The surface this minibinder covers on isoform 2 of nucleoredoxin centres on the start of a helix and the loop leading into it. Tryptophan, cysteine and proline side chains form a largely nonpolar patch there, bordered by serines and positively charged arginines.

Target sequence: MQELRNSLKLWNKYRISNIPSLIFLDATTGKVVCRNGLLVIRDDPEGLEFPWGPKPFREVIAGPLLRNNGQSLESSSLEGSHVGVYFSAHWCPPCRSLTRVLVESYRKIKEAGQNFEIIFVSADRSEESFKQYFSEMPWLAVPYTDEARRSRLNRLYGIQGRRSRPRLRVAPGNLLT

Starting binder, 73 residues: DLASLFPYRAIFYNKDGIPWEMGGAVTPILSNDLQKLKDLARREIKRDEEVSRIAVYDKKDRLMFTVRKPKSQ

Predicted complex (target, then binder):
Amino acid sequence: MQELRNSLKLWNKYRISNIPSLIFLDATTGKVVCRNGLLVIRDDPEGLEFPWGPKPFREVIAGPLLRNNGQSLESSSLEGSHVGVYFSAHWCPPCRSLTRVLVESYRKIKEAGQNFEIIFVSADRSEESFKQYFSEMPWLAVPYTDEARRSRLNRLYGIQGRRSRPRLRVAPGNLLT
Amino acid sequence: DLASLFPYRAIFYNKDGIPWEMGGAVTPILSNDLQKLKDLARREIKRDEEVSRIAVYDKKDRLMFTVRKPKSQ
């Protein structure tokens, strides 16, 4: 009876719903930093992103970004802005449709003086397709040749349900209001 | 909750009747305005030869609207 009650306390405390389960905690504070440890090890078996847990967006996006005119700017220039990360590809028809709508909304938001930016992260299969698609976008992009940063952003914030922080998401439906 | 703010979603289907995906996930367009999604669907079905159908569902997965590409025959 006592062992079951103790087990249920631990399951509730750490929000464990299945076994086997792996969670990572900060040893000093006792706080949970990662609840999906088995998934994280599966996806990062060499520990390249260790320590696993929340990372500031400024670290994940750090580096040069492109304007659609070919000029660069440093990601640090965006501190204080609301930033959306837009995962898209020209070969994807719903992506092309959303991009057209997003361009209209972006222009209206910028004309209203809002401190807002979008960063395109391409899933195109060639740099030429990336350049063609990006030419339709008035915002910023991660350079196509920066494969490491594009891959890292996809792992941490990509569509497959790895949830970005609220300020880091592109919310597709927000742009049809 | 995103679904409570944007209860409608448009799903694009490829020539084989399978939803278009990116990164292994279905790529919906979300909205709180059903008529805007209907208008988008009617416009976009004409633009893209690789899309066979666009269907709009509500948050309870009820089909609200669909448009199909006309057959060439």

All structures here are computer models, and every effect on binding is predicted from them rather than measured. Each mutant is built on and compared with the reference, meaning the best design so far, initially the starting binder. Swaps are always in the binder, and target residues are marked as such.

What does G23M/A25P/V56I/Y57F do? G23 and A25 lie in a loop, V56 and Y57 in the third strand, and none is in steady contact with the target.

Prediction: This mutant is expected to be a much weaker binder. It has no reliable placement on the target, so contacts cannot explain the result. Losing a glycine and adding a proline may restrict the shapes the loop can take.

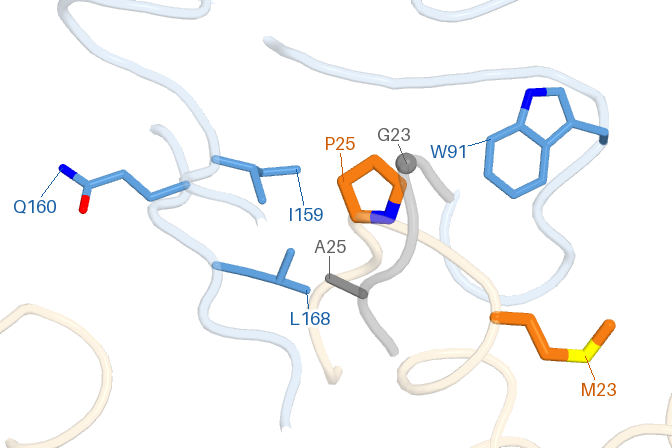
A25P and G23M are shown with target W91, I159, Q160 and L168, with old side chains gray, new ones orange and target residues blue. These views use one predicted model apiece and draw its polar contacts as dashes; the text follows the consensus of the predictions, so the two can differ.

How does F12M/L37V fare? F12, in the first strand, rests against target P93, P94 and S97, while L37, in the helix, meets target L176.

Prediction: A much weaker binder is expected, and its position on the target is uncertain. Aromatic rings stack well against prolines, so losing the F12 ring is a plausible cause, although L37V may contribute.

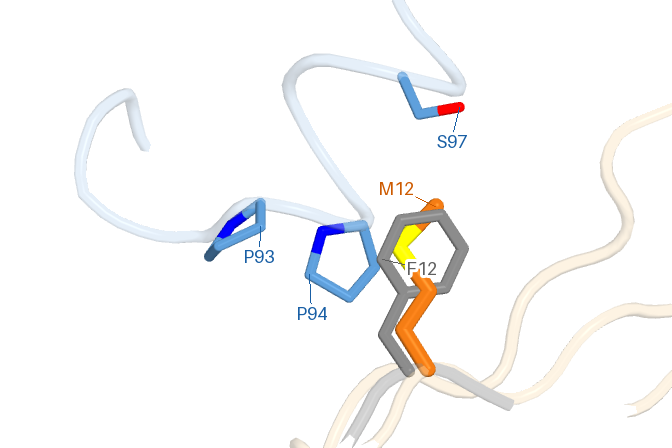
F12M is shown with target P93, P94 and S97.

What follows from A25L/L30N? Loop residue A25 has no regular partner, and L30, in the second strand, only grazes target P172, G173 and L176.

Prediction: The mutant is expected to be a weaker binder. L25 lies against target I159, N30 forms a backbone-to-backbone hydrogen bond with target L176, and the binder shifts. The new contacts may come at the expense of the overall fit.

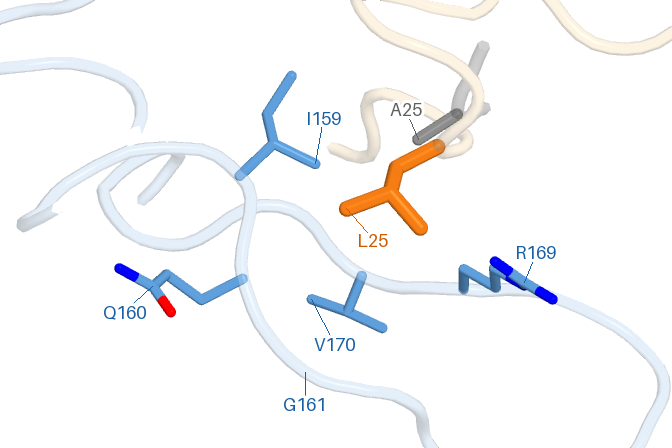
A25L appears with target I159, Q160, G161, R169 and V170.

What happens with G23Y/E44T/R47M? G23 has no steady contact. In the helix, E44 touches and hydrogen-bonds to target S97 and forms a salt bridge with target R100, while R47 leans on that same arginine despite their like charges.

Prediction: This is expected to be a much weaker binder, with no dependable docking. Losing the polar contacts of E44 may outweigh any relief of charge repulsion, and tyrosine could also crowd the loop.

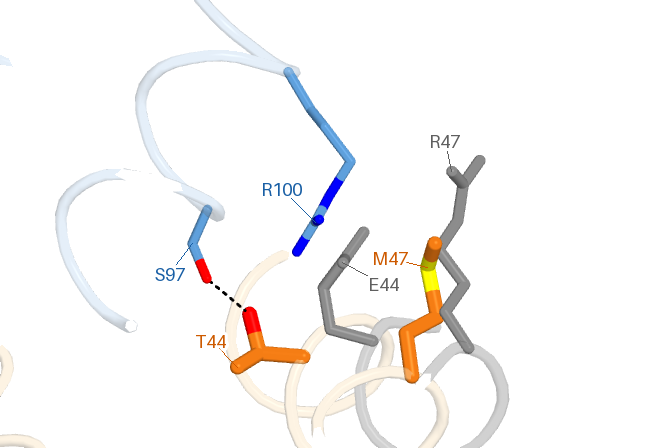
E44T and R47M are drawn with target S97 and R100.

How does L2M/P28A/M64R compare? L2 and P28 sit in loops and M64 in the fourth strand, all without lasting target contacts.

Prediction: A stronger binder is expected, and this mutant becomes the reference. M2 brushes target R169, A28 brushes target L168, and R64 has no steady partner. Elsewhere, binder W20 gains packing against target W91, while binder M22 loses target F87. Removing the proline may let the loop settle differently, but no swap can be credited individually.

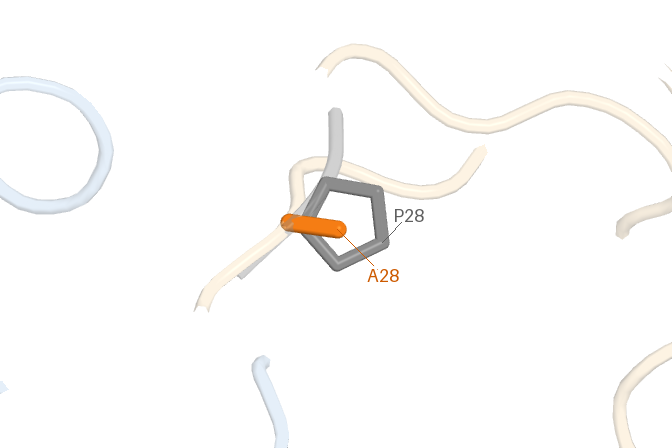
P28A is shown with no target residue near enough to draw.

What is the effect of G23W/E44T/D48Y? G23 now lightly touches target P166, E44 still engages target S97 and R100, and loop residue D48 forms a salt bridge with target R96.

Prediction: The design is expected to be a much weaker binder, and no trustworthy arrangement emerges. Removing both acids that pair with the target's arginines is a likely reason, perhaps compounded by the bulk of tryptophan.

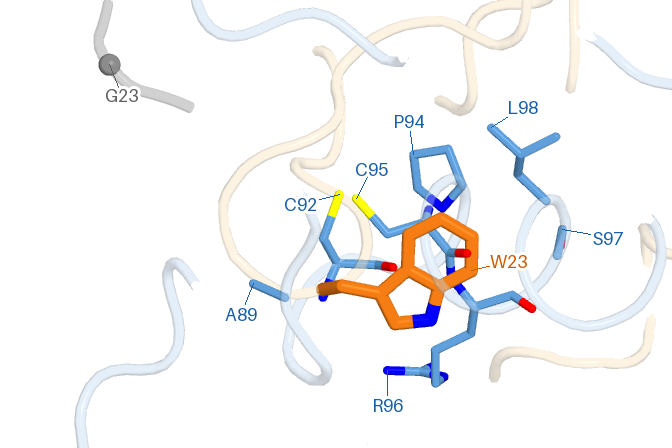
G23W is overlaid on the reference pose with target A89, C92, P94, C95, R96, S97 and L98.

What comes of the loop swaps G23R/T27S/E50L? T27 sits against target C92, P94 and L168, whereas G23 just reaches target P166 and E50 skims target P93.

Prediction: This one is expected to be a weaker binder. R23 packs against target N154 and I159, and binder D48 against target P93. However, S27 only grazes target C92, P94 and C95, L50 only grazes target P93 and R96, and binder W20 loses target W91 and C92. Looser packing on the nonpolar patch probably outweighs the gains.

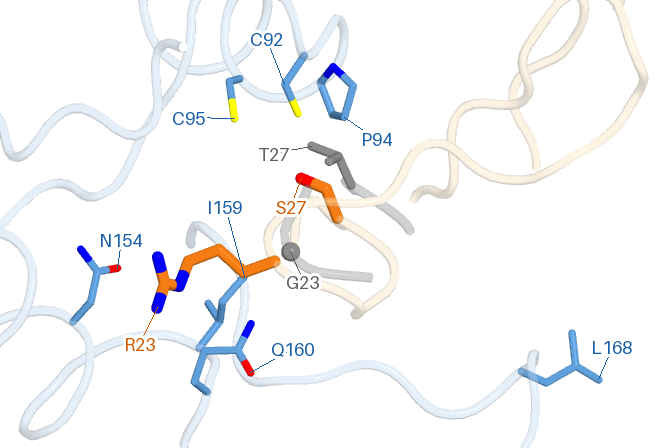
T27S and G23R appear with target C92, P94, C95, N154, I159, Q160 and L168.

How does M22W/D48W turn out? Loop residue M22 nestles among target S88, W91, C92 and A123, and D48 pairs with target R96.

Prediction: The expectation is a much weaker binder, with no settled position. A rigid tryptophan may not fit where flexible methionine does, and the other tryptophan cannot replace the salt bridge.

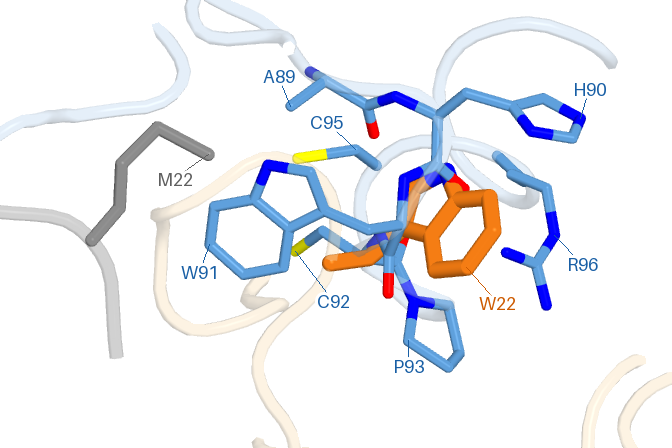
M22W is overlaid on the reference pose with target A89, H90, W91, C92, P93, C95 and R96.

What does I29Y/L37F/E50V bring? I29, in the second strand, presses on target P94 and L98. L37 now lacks a steady contact, and E50 skims target P93.

Prediction: It is expected to be a much weaker binder and cannot be placed reliably. The larger aromatic side chains may crowd the interface or disturb the binder's own fold.

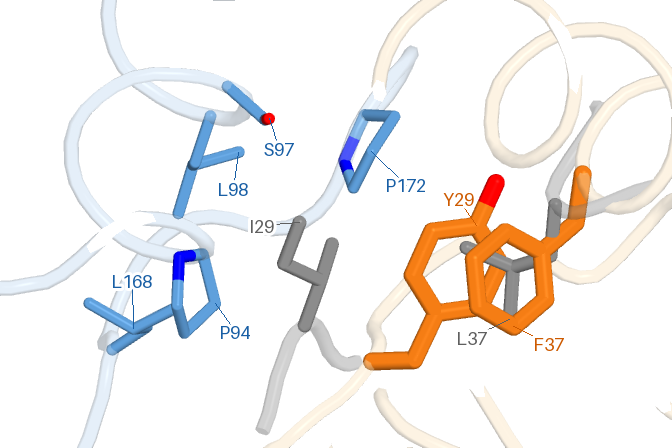
I29Y and L37F are overlaid on the reference pose with target P94, S97, L98, L168 and P172.

Where does A10M/D33S/Y57F/S72G lead? A10 and Y57 belong to strands, D33 and S72 to loops, and none consistently touches the target.

Prediction: The mutant is expected to be a stronger binder and takes over as the reference. The new residues make no steady contacts either, but binder L40 now packs against target V101. A small adjustment within the binder may bring its helix closer. Y57F also appeared in the first mutant, so it is tolerated in at least this combination.

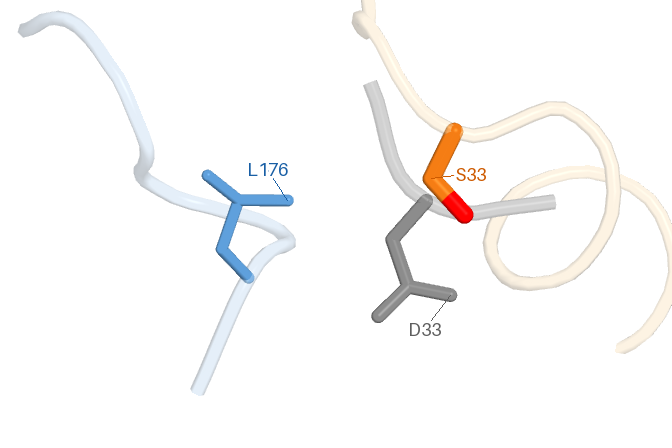
D33S is shown with target L176.

What about F6S/R9H/K36M? These positions lie in a loop, the first strand and the helix, respectively, and none has a regular target partner in the reference.

Prediction: An about equally strong binder is expected, and the swaps are not kept. The replacements also form no lasting contacts, which suggests that these positions contribute little to the present interface.

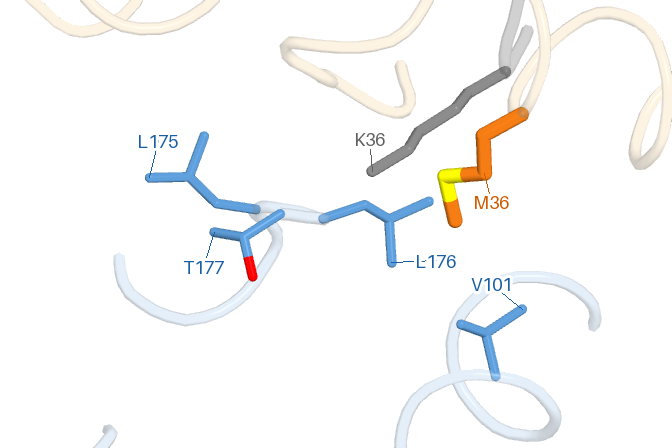
K36M appears with target V101, L175, L176 and T177.

How does F12V/I29M perform? Both are strand positions, with F12 covering target P93, P94 and S97, and I29 meeting target P94 and L98.

Prediction: This pair is expected to give a much weaker binder, with no convincing placement. As with F12M, loss of the ring against the prolines is a likely cause, but again a second swap could share the blame.

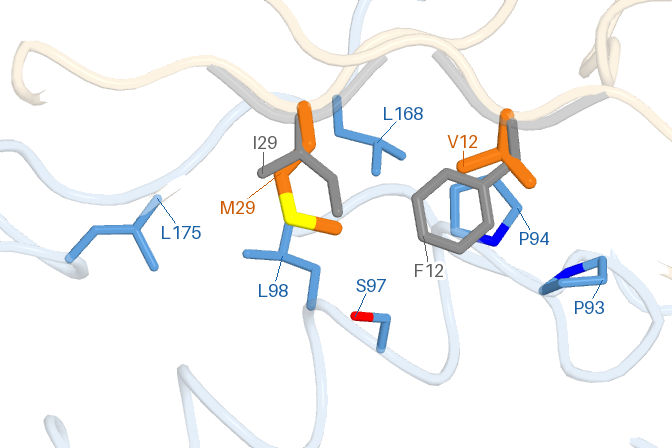
I29M and F12V are overlaid on the reference pose with target P93, P94, S97, L98, L168 and L175.

What results from W20K/S31I/K36I/E44H? Loop residue W20 spans target W91, C92, P93 and P94, and E44 engages target S97 and R100. S31, in the second strand, and K36 have no steady contacts.

Prediction: A much weaker binder is expected, and it docks differently. K20 merely brushes target S97, I31 meets target F116, I36 meets target H82 and F116, and H44 rests on target L98 and V101. Losing both the broad tryptophan ring and a salt bridge probably removes anchors for the earlier orientation.

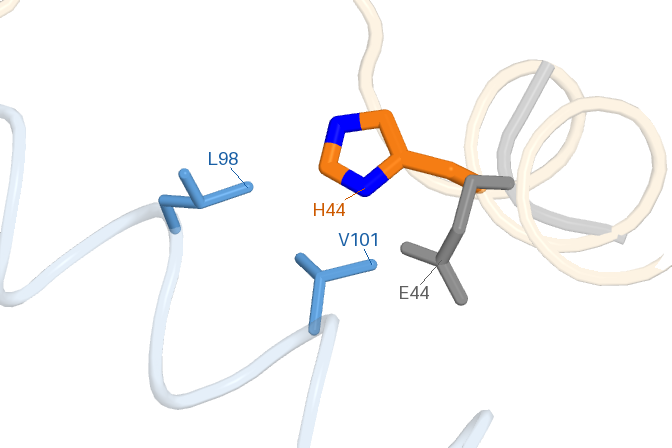
E44H is shown with target L98 and V101, with the reference binder overlaid on the mutant's pose.

What do the loop swaps T27V/E49K do? T27 lies against target C92, P94 and L168, while E49 has no consistent partner.

Prediction: The result is expected to be a stronger binder, and it becomes the reference. V27 keeps the packing against target C92 and P94, though not L168, and K49 makes no steady contact. Valine resembles threonine in shape but has a methyl in place of the hydroxyl, which may suit this nonpolar patch. A contribution from E49K cannot be excluded.

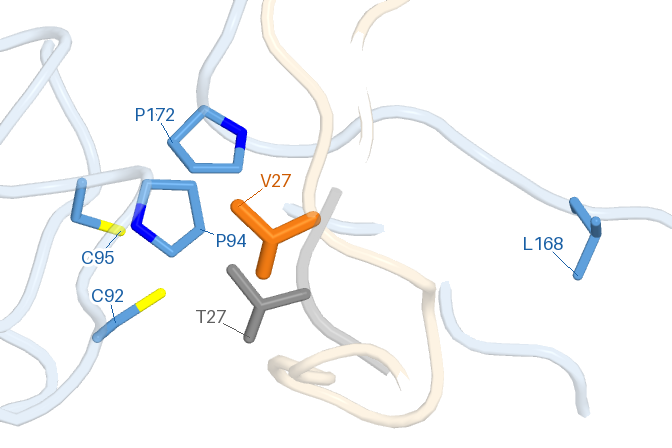
T27V is drawn with target C92, P94, C95, L168 and P172.

How does V27W/N32M compare? V27 sits against target C92 and P94, and loop residue N32 has no lasting contact.

Prediction: This mutant is expected to be a much weaker binder, with its placement unresolved. Tryptophan is probably too large for the space valine fills, although N32M is not tested separately.

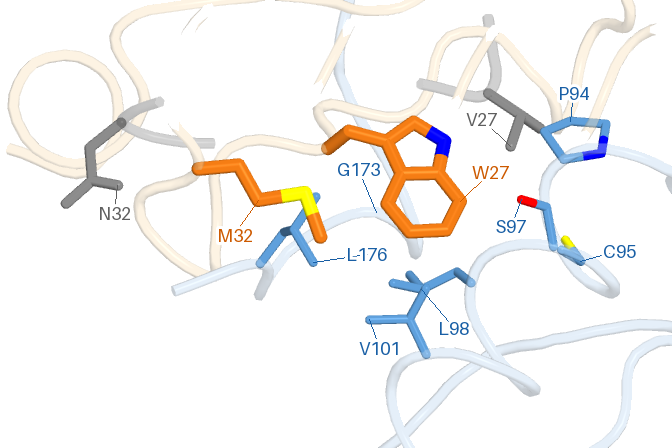
V27W and N32M are overlaid on the reference pose with target P94, C95, S97, L98, V101, G173 and L176.

The best design overall carries L2M/P28A/M64R, A10M/D33S/Y57F/S72G and T27V/E49K. It is expected to be a much stronger binder than the starting design, and its interface is modelled with confidence.

Final binder: DMASLFPYRMIFYNKDGIPWEMGGAVVAILSNSLQKLKDLARREIKRDKEVSRIAVFDKKDRLRFTVRKPKGQ

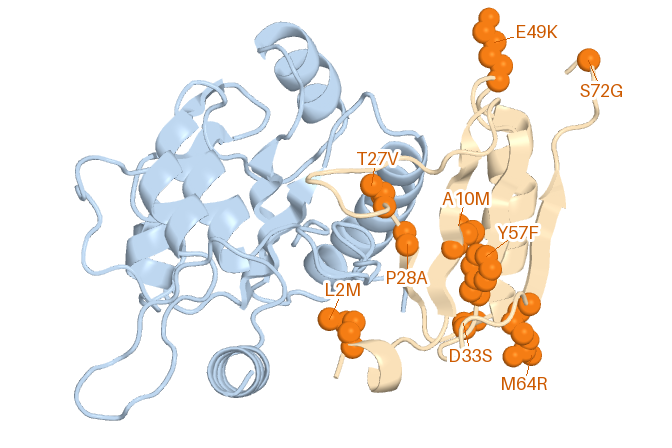
The final complex shows the target in pale blue and the binder in pale orange, with side chains that differ from the start as orange spheres.

The predictions favor a binder that closely covers target W91 through P94 with nonpolar side chains. On the binder, that means aromatic rings at F12 and W20, flexible methionine at position 22 and compact valine at position 27. Binder V51, I29 and L40 extend the packing to target P93, L98 and V101, respectively. Beside this patch, the predictions favor acids at binder E44 and D48, paired with target R100 and R96, with E44 also hydrogen-bonding to target S97.

Because the swaps come in groups, each positional preference is an inference. The predicted gains come with modest changes, mostly outside the direct contacts. The predictions disfavor combinations that remove those aromatic rings or acids, replace binder G23 with a large residue, or put bulky aromatics at binder positions 22, 27 or 29.